An antibody Fv against a Streptomyces peptidase inhibitor family I36 protein

The binder covered a patch of strands and neighbouring loops on this Streptomyces protein, a surface that mixed aromatic and charged side chains with exposed backbone.

Target sequence: MGTTAHAAQSAQSAQSAQSVQSVQGEPTVRIMAGSCSSGNFCMFDLVNYNAGSTTSTNLWRDIVHDDDNFAGNHWRDGNGNLTTQVMDNRTSSVKNESGCRVYLWSNPGYSGENIAYSDGSWDPDLGARPFVGDNAASSADFSC

Starting heavy and light variable domains: VH: EVQLVESGGGLVQPGGSLRLSCAASGFTDGSSQTHWVRQAPGKGLEWVAAINHNSGNTYYADSVKGRFTISADTSKNTAYLQMNSLRAEDTAVYYCSRYDTPYNQRVWGQGTLVTVSS VL: DIQMTQSPSSLSASVGDRVTITCRASQDINFNLAWYQQKPGKAPKLLIYSADRLQSGVPSRFSGSRSGTDFTLTISSLQPEDFATYYCQQIWSAPLTFGQGTKVEIK

Co-folded model of the target and the binder:
């Protein structure tokens, strides 16, 4: 088990508009790897926006507001379910469809090294960015 | 309070080796990156290398790839730049730089001079 | 590699003047540009990060702006302590290249 009541209240991240929770015996809508709905800043565990992932390794998280500590957040999987896998220091690619400039930070609390993404920009590989880098992001804030 | 001190510079012949150290004091722990930037006498700044202390990821300028190696020892709060196959054009003051989160500032050392000549 | 073309290479100005220094990136770097000030014999000092964000402790007469791949540092009213060399640096992709520098001399 392990899930607490306040885990459902983690960060005010936007859910993918395509997420559908299934009931036993009903079809589910799979979340396509790399999808990023308008209004969101989208983060992916794997490079190239999770290209080639399976349902269980399509780990993603979308946000619409500042998030001061990724350690309080868990990845969602290819069915849209919240997993037990903590997001902090695991982001490898991003898409910014938020309408805002987004800063990705190496430390919690919008501190440390940062890299900025203009609206509509995508980054397939944070490992190419010496500032922050692969598997090093811990917070994000928006400038609108 | 926070301080970076470079050491290990000196005079060396072409083809020789040196190891530079960037000792950090007063920094709170946590993830950080160390950058090396050099400046040849009378010239502009040139970025050389960087390491992310948490991930171990390293990055190099084209002019030093294959010859320089950046590393870090978190137990000593120190980063290193191993310089092999040195050339005259590597002559410069070498600075290290790190971000100091509590004071929201980028901290630089005083620099250490490397001179490569016959 | 991303080249940063900085201009002018030097300028002379009087106290109180508005000074403008430009950098152009050879490819898109988003807002990922920093401006540094360096005085003789000293390490560089960060003035502006993310193209237009003022670093803590830096006087408000310094500002930065971006238009596509063109970036500008402005000193609204030059002071005697602003006599220095200024560098831009792109922080998007290694190598994290600097511009050639602009030496600002007080006339």

Every structure and every judgement of binding here came from computation, not experiment. Numbering runs sequentially along each chain and follows no antibody scheme. Binder residues are marked heavy or light, and unmarked residues belong to the target. The starting design served as the first running best.

1. Predicted affinity after light I91->W stood below that of the running best. The tryptophan packed on F131 as the isoleucine had, while heavy Q33 lost its hydrogen bond to the V132 backbone. The larger side chain may have crowded this part of CDR-L3.

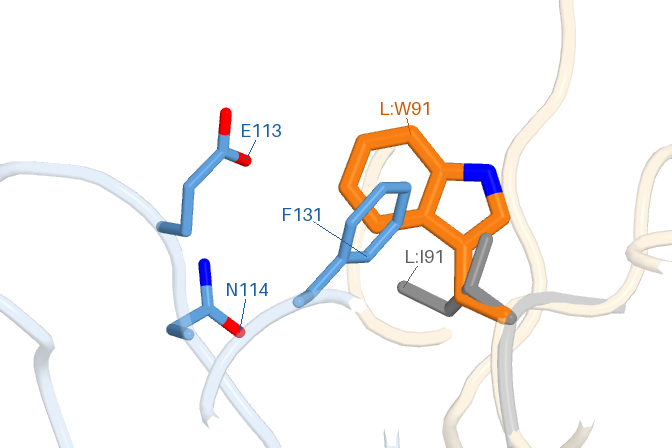
Light I91->W near target E113, N114 and F131, with the old side chain gray, the new one orange and target residues blue. Throughout, dashed lines are the polar contacts of just the one model drawn; the text follows the consensus of the predictions, so the two can differ.

2. Grafting heavy T101->N onto the running best left its modelled grip about unchanged. Asparagine kept the CDR-H3 hydrogen bond to N107 and added a bond to the G112 backbone, but heavy Q33 let go of the V132 backbone. Gain and loss may have cancelled.

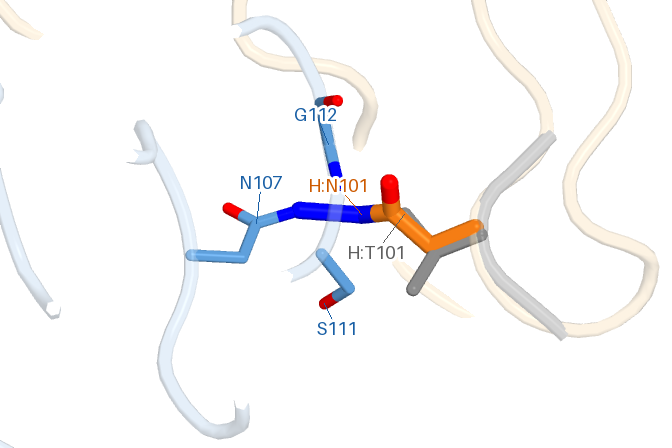
Heavy T101->N near target N107, S111 and G112.

3. Computed binding strength for the variant combining heavy T101->S, light F31->Y and light I91->T seemed higher than for the running best. Each new residue kept its predecessor's partners: heavy S101 bonded to N107, light Y31 lay against R101 and S118, and light T91 touched F131. A close approach between the positive charges of light R53 and target R101 disappeared, which may have helped. No single swap could take the credit, and all three were carried forward.

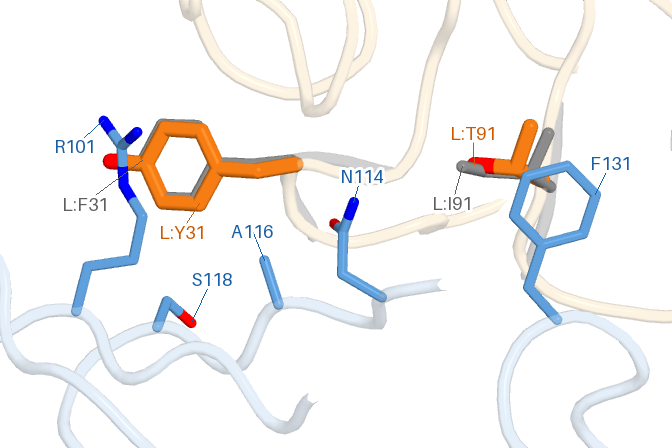
Light F31->Y and light I91->T near target R101, A116, S118 and F131.

4. When heavy Y99->Q was introduced, binding was predicted to stay about the same. Glutamine rested on G112 as tyrosine had, and light A94 gained contact with P130. An aromatic ring appeared dispensable against this glycine, but the swap was not kept.

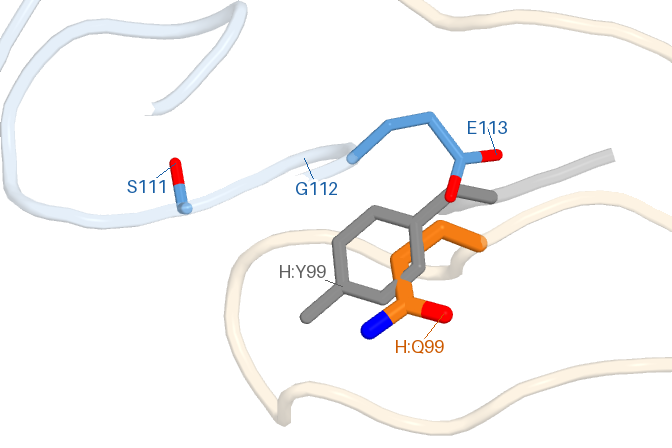
Heavy Y99->Q near target S111, G112 and E113.

5. Predicted affinity after light N32->K stood far below that of the running best. The CDR-L1 asparagine had packed on I115 and A116 and hydrogen-bonded to the A116 backbone. The lysine variant could not be placed reliably, so its contacts were unknown. A long, charged side chain was plausibly a poor substitute for a short amide fitted against a strand.

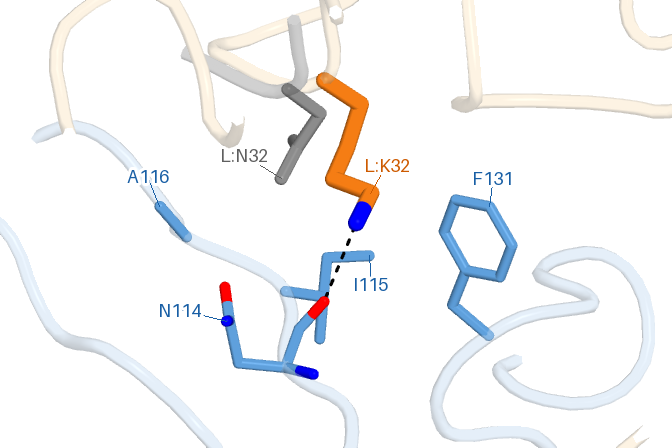
Light N32->K near target N114, I115 and A116.

6. Grafting light S50->W onto the running best greatly loosened its modelled grip. Tryptophan retained the serine's contact with Y103 and hydrogen bond to N114, and spread onto W105, N114 and A116. However, light Y49 lost its packing on W105 and N114, and light R53 again came close to R101. The large ring in CDR-L2 seemed to gain its surface at a neighbour's expense.

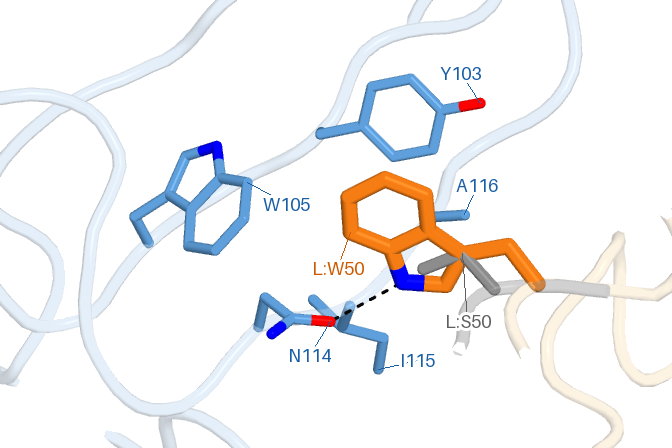
Light S50->W near target Y103, W105, N114 and A116.

7. Computed binding strength for the light T91->L variant seemed lower than for the running best. Both residues packed on F131, and heavy S31 even gained a hydrogen bond to N107, so the contacts did not explain the decline. Together with the tryptophan result, it suggested that extra bulk was unwelcome beside F131.

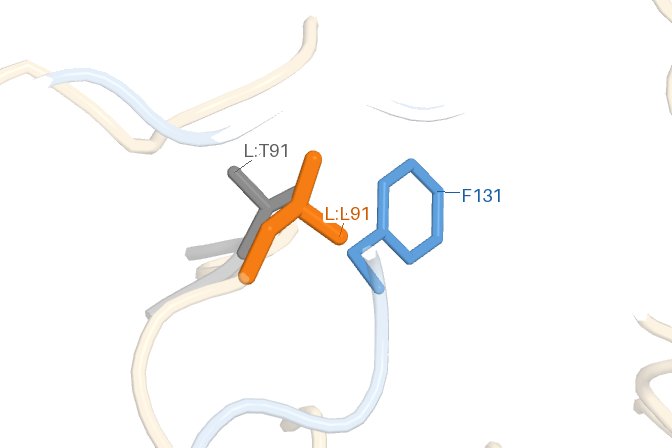
Light T91->L beside target F131.

8. When heavy Y99->I was introduced, binding was predicted to improve. Isoleucine still packed on G112, but hydrogen bonds appeared around it, from heavy H35 to E113, heavy S101 to S111 and heavy N104 to the Y110 backbone. Since glutamine had brought no gain, removing the ring was evidently not enough, and the compact, branched side chain may have settled CDR-H3 against this loop. The variant became the running best.

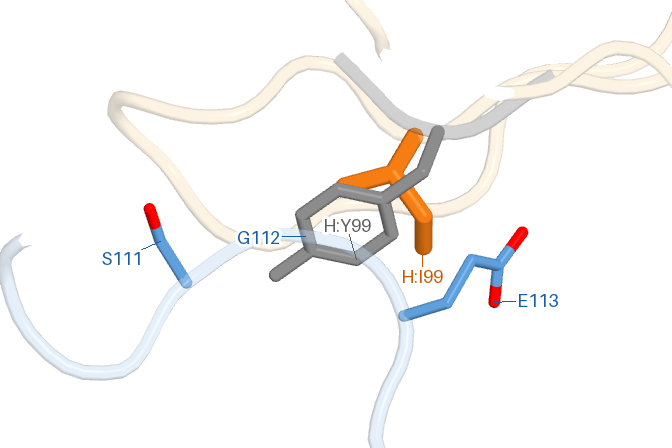
Heavy Y99->I near target S111, G112 and E113.

9. Predicted affinity after light Y31->K stood far below that of the running best. Tyrosine had lain against R101 and S118. Lysine still touched R101 but brought a positive charge close to it and left S118, while light N30 lost its packing on Y117. Repulsion and the loss of a flat ring beside the arginine probably both contributed.

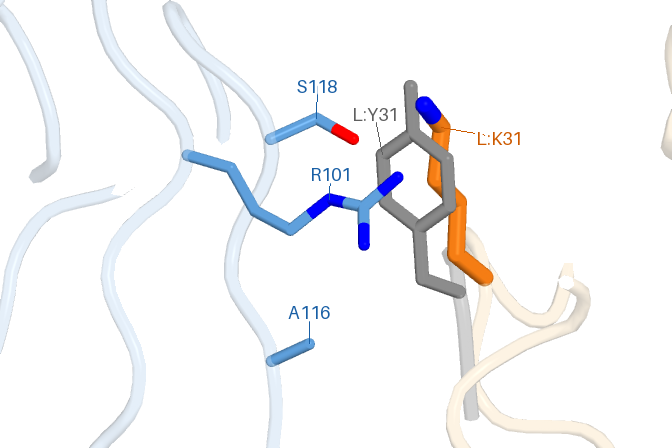
Light Y31->K near target R101, A116 and S118.

10. Grafting light L96->A onto the running best improved its modelled grip. Leucine had packed on P130 and F131, which alanine only grazed, and heavy Q33 gave up its packing on F131 and its bonds to the backbone of both residues. In exchange, heavy Y59 packed on R129 and bonded to its backbone, and light A94 formed a backbone-to-backbone hydrogen bond with A128. Trimming CDR-L3 apparently let this target loop sit differently between the chains. The swap was kept.

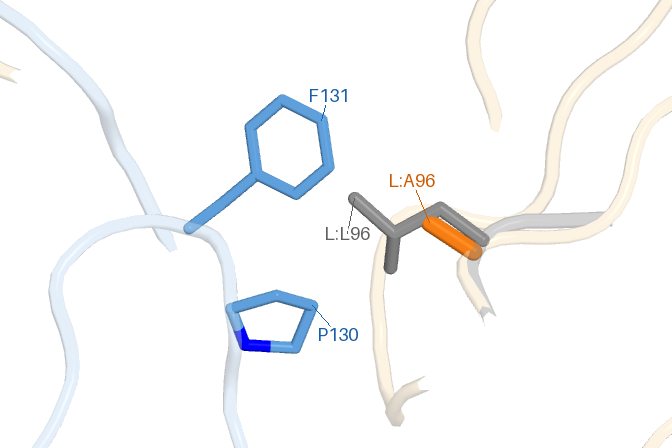
Light L96->A near target P130 and F131.

11. Computed binding strength for the light Y49->H variant seemed about level with the running best. This framework position traded packing on W105 and N114 for a hydrogen bond to N114. Either ring appeared serviceable, and the tyrosine stayed.

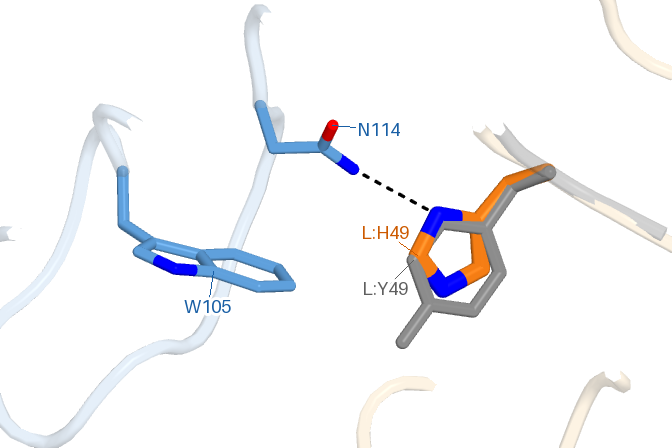
Light Y49->H near target W105 and N114.

12. When light Y31->F was introduced, binding was predicted to stay about the same. Phenylalanine covered R101 and S118 just as tyrosine did, suggesting that the ring mattered more than the hydroxyl. The running best kept its tyrosine.

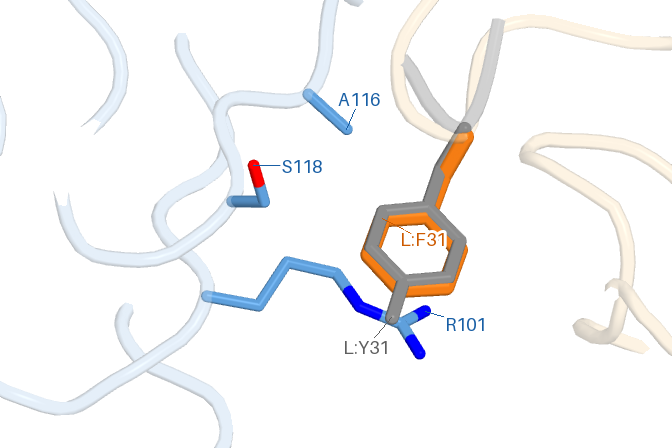
Light Y31->F near target R101, A116 and S118.

13. Predicted affinity after heavy S101->T stood roughly level with that of the running best. Threonine packed on N107 where serine had hydrogen-bonded, and serine was retained. With this reversal and the previous one both neutral, light I91->T looked the likeliest source of the gain in the third variant, although it was never tested alone.

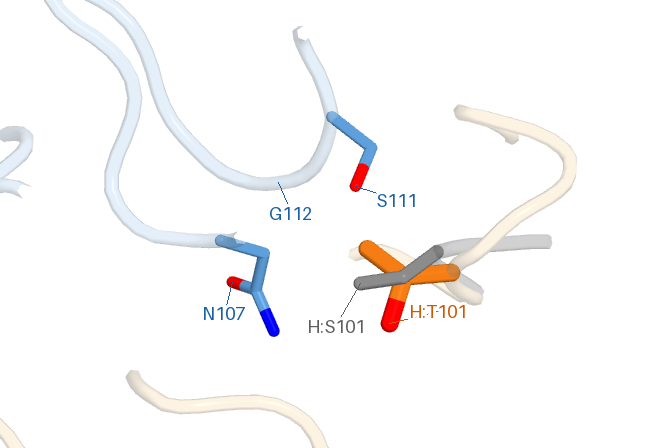
Heavy S101->T near target N107, S111 and G112.

14. Grafting light D52->N, light T91->I and light W92->Y together onto the running best loosened its modelled grip. At light 52, the salt bridge with R101 became a neutral hydrogen bond, while light I91 still packed on F131. Light Y92 kept the tryptophan's packing on I115 and R129 and bonded to R129, but no longer reached Y117 or D123. A new hydrogen bond from light Y31 to R101 and a salt bridge from light R53 to D141 apparently did not compensate. Lost charge, added bulk or reduced ring surface could each have been responsible.

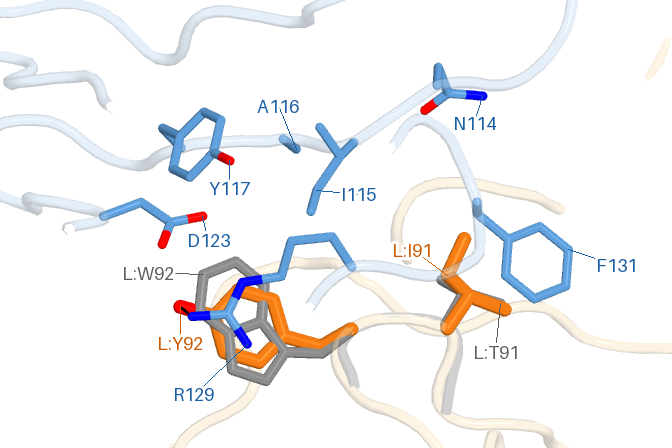
Light W92->Y and light T91->I near target I115, Y117, D123, R129 and F131.

15. Computed binding strength for the heavy S31->I variant seemed about level with the running best. By this stage the CDR-H1 serine only brushed N107, and isoleucine found no lasting partner. The position appeared peripheral, and the serine remained.

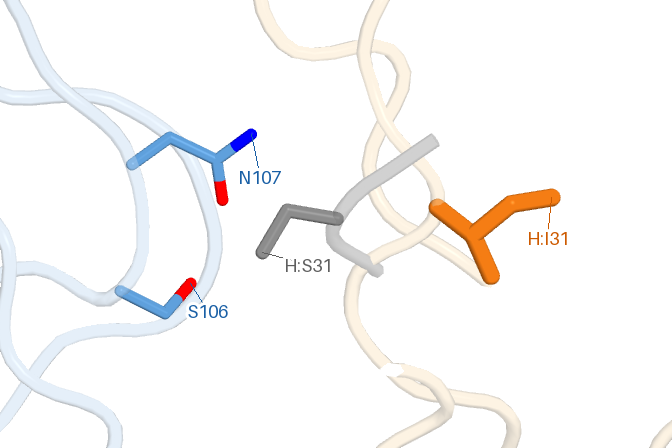
Heavy S31->I near target S106 and N107.

16. When heavy Q33->H, heavy R106->W and light W92->Q were introduced together, binding was predicted to weaken. Heavy H33 exchanged the glutamine's bond to the V132 backbone for bonds to E113 and extended its packing to P130 and F131. Heavy W106 touched F131 but forfeited the salt bridge with E113. Light Q92 bonded to R129 through its own backbone, without the tryptophan's broad packing. Heavy H35 gained contact with P130, heavy N52 replaced heavy N57 at the D134 backbone, and light A94 lost its bond to A128. The missing salt bridge and ring were plausible causes, but the swaps were not separated.

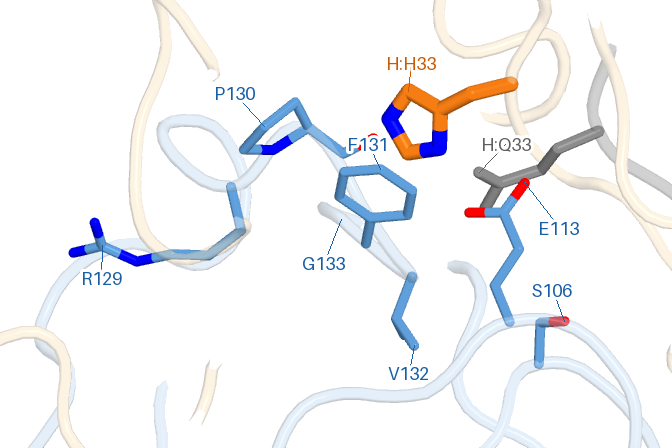
Heavy Q33->H near target E113, P130, F131 and V132.

The best design overall was the tenth variant, carrying heavy Y99->I, heavy T101->S, light F31->Y, light I91->T and light L96->A. Its predicted binding was far stronger than that of the starting design, and its interface was modelled with confidence.

Final sequences: VH: EVQLVESGGGLVQPGGSLRLSCAASGFTDGSSQTHWVRQAPGKGLEWVAAINHNSGNTYYADSVKGRFTISADTSKNTAYLQMNSLRAEDTAVYYCSRIDSPYNQRVWGQGTLVTVSS VL: DIQMTQSPSSLSASVGDRVTITCRASQDINYNLAWYQQKPGKAPKLLIYSADRLQSGVPSRFSGSRSGTDFTLTISSLQPEDFATYYCQQTWSAPATFGQGTKVEIK

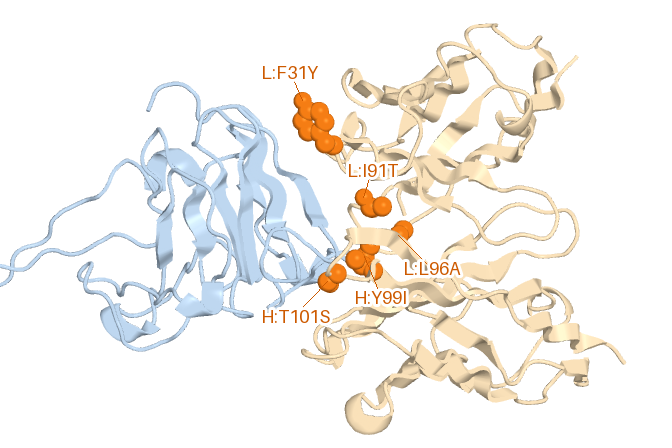
The whole final complex, with the target pale blue, the binder pale orange and side chains that differ from the start as orange spheres.

Along the target's strands, the predictions favored an aromatic ring at light 31 against R101, a short amide at light 32 on the A116 backbone, and a small residue at light 50 beside Y103 and N114. Around P130 and F131 they favored small side chains, threonine at light 91 and alanine at light 96. Isoleucine at heavy 99 did best against G112, while heavy 101 accepted serine, threonine or asparagine beside N107, and heavy 31 and light 49 tolerated the swaps tried.

Light W92 across I115, Y117, D123 and R129, and the salt bridges from light D52 to R101 and heavy R106 to E113, also looked worth preserving, though they were changed only in combinations. The predictions argued against lysine at light 31 or 32, tryptophan at light 50 and large hydrophobic residues at light 91.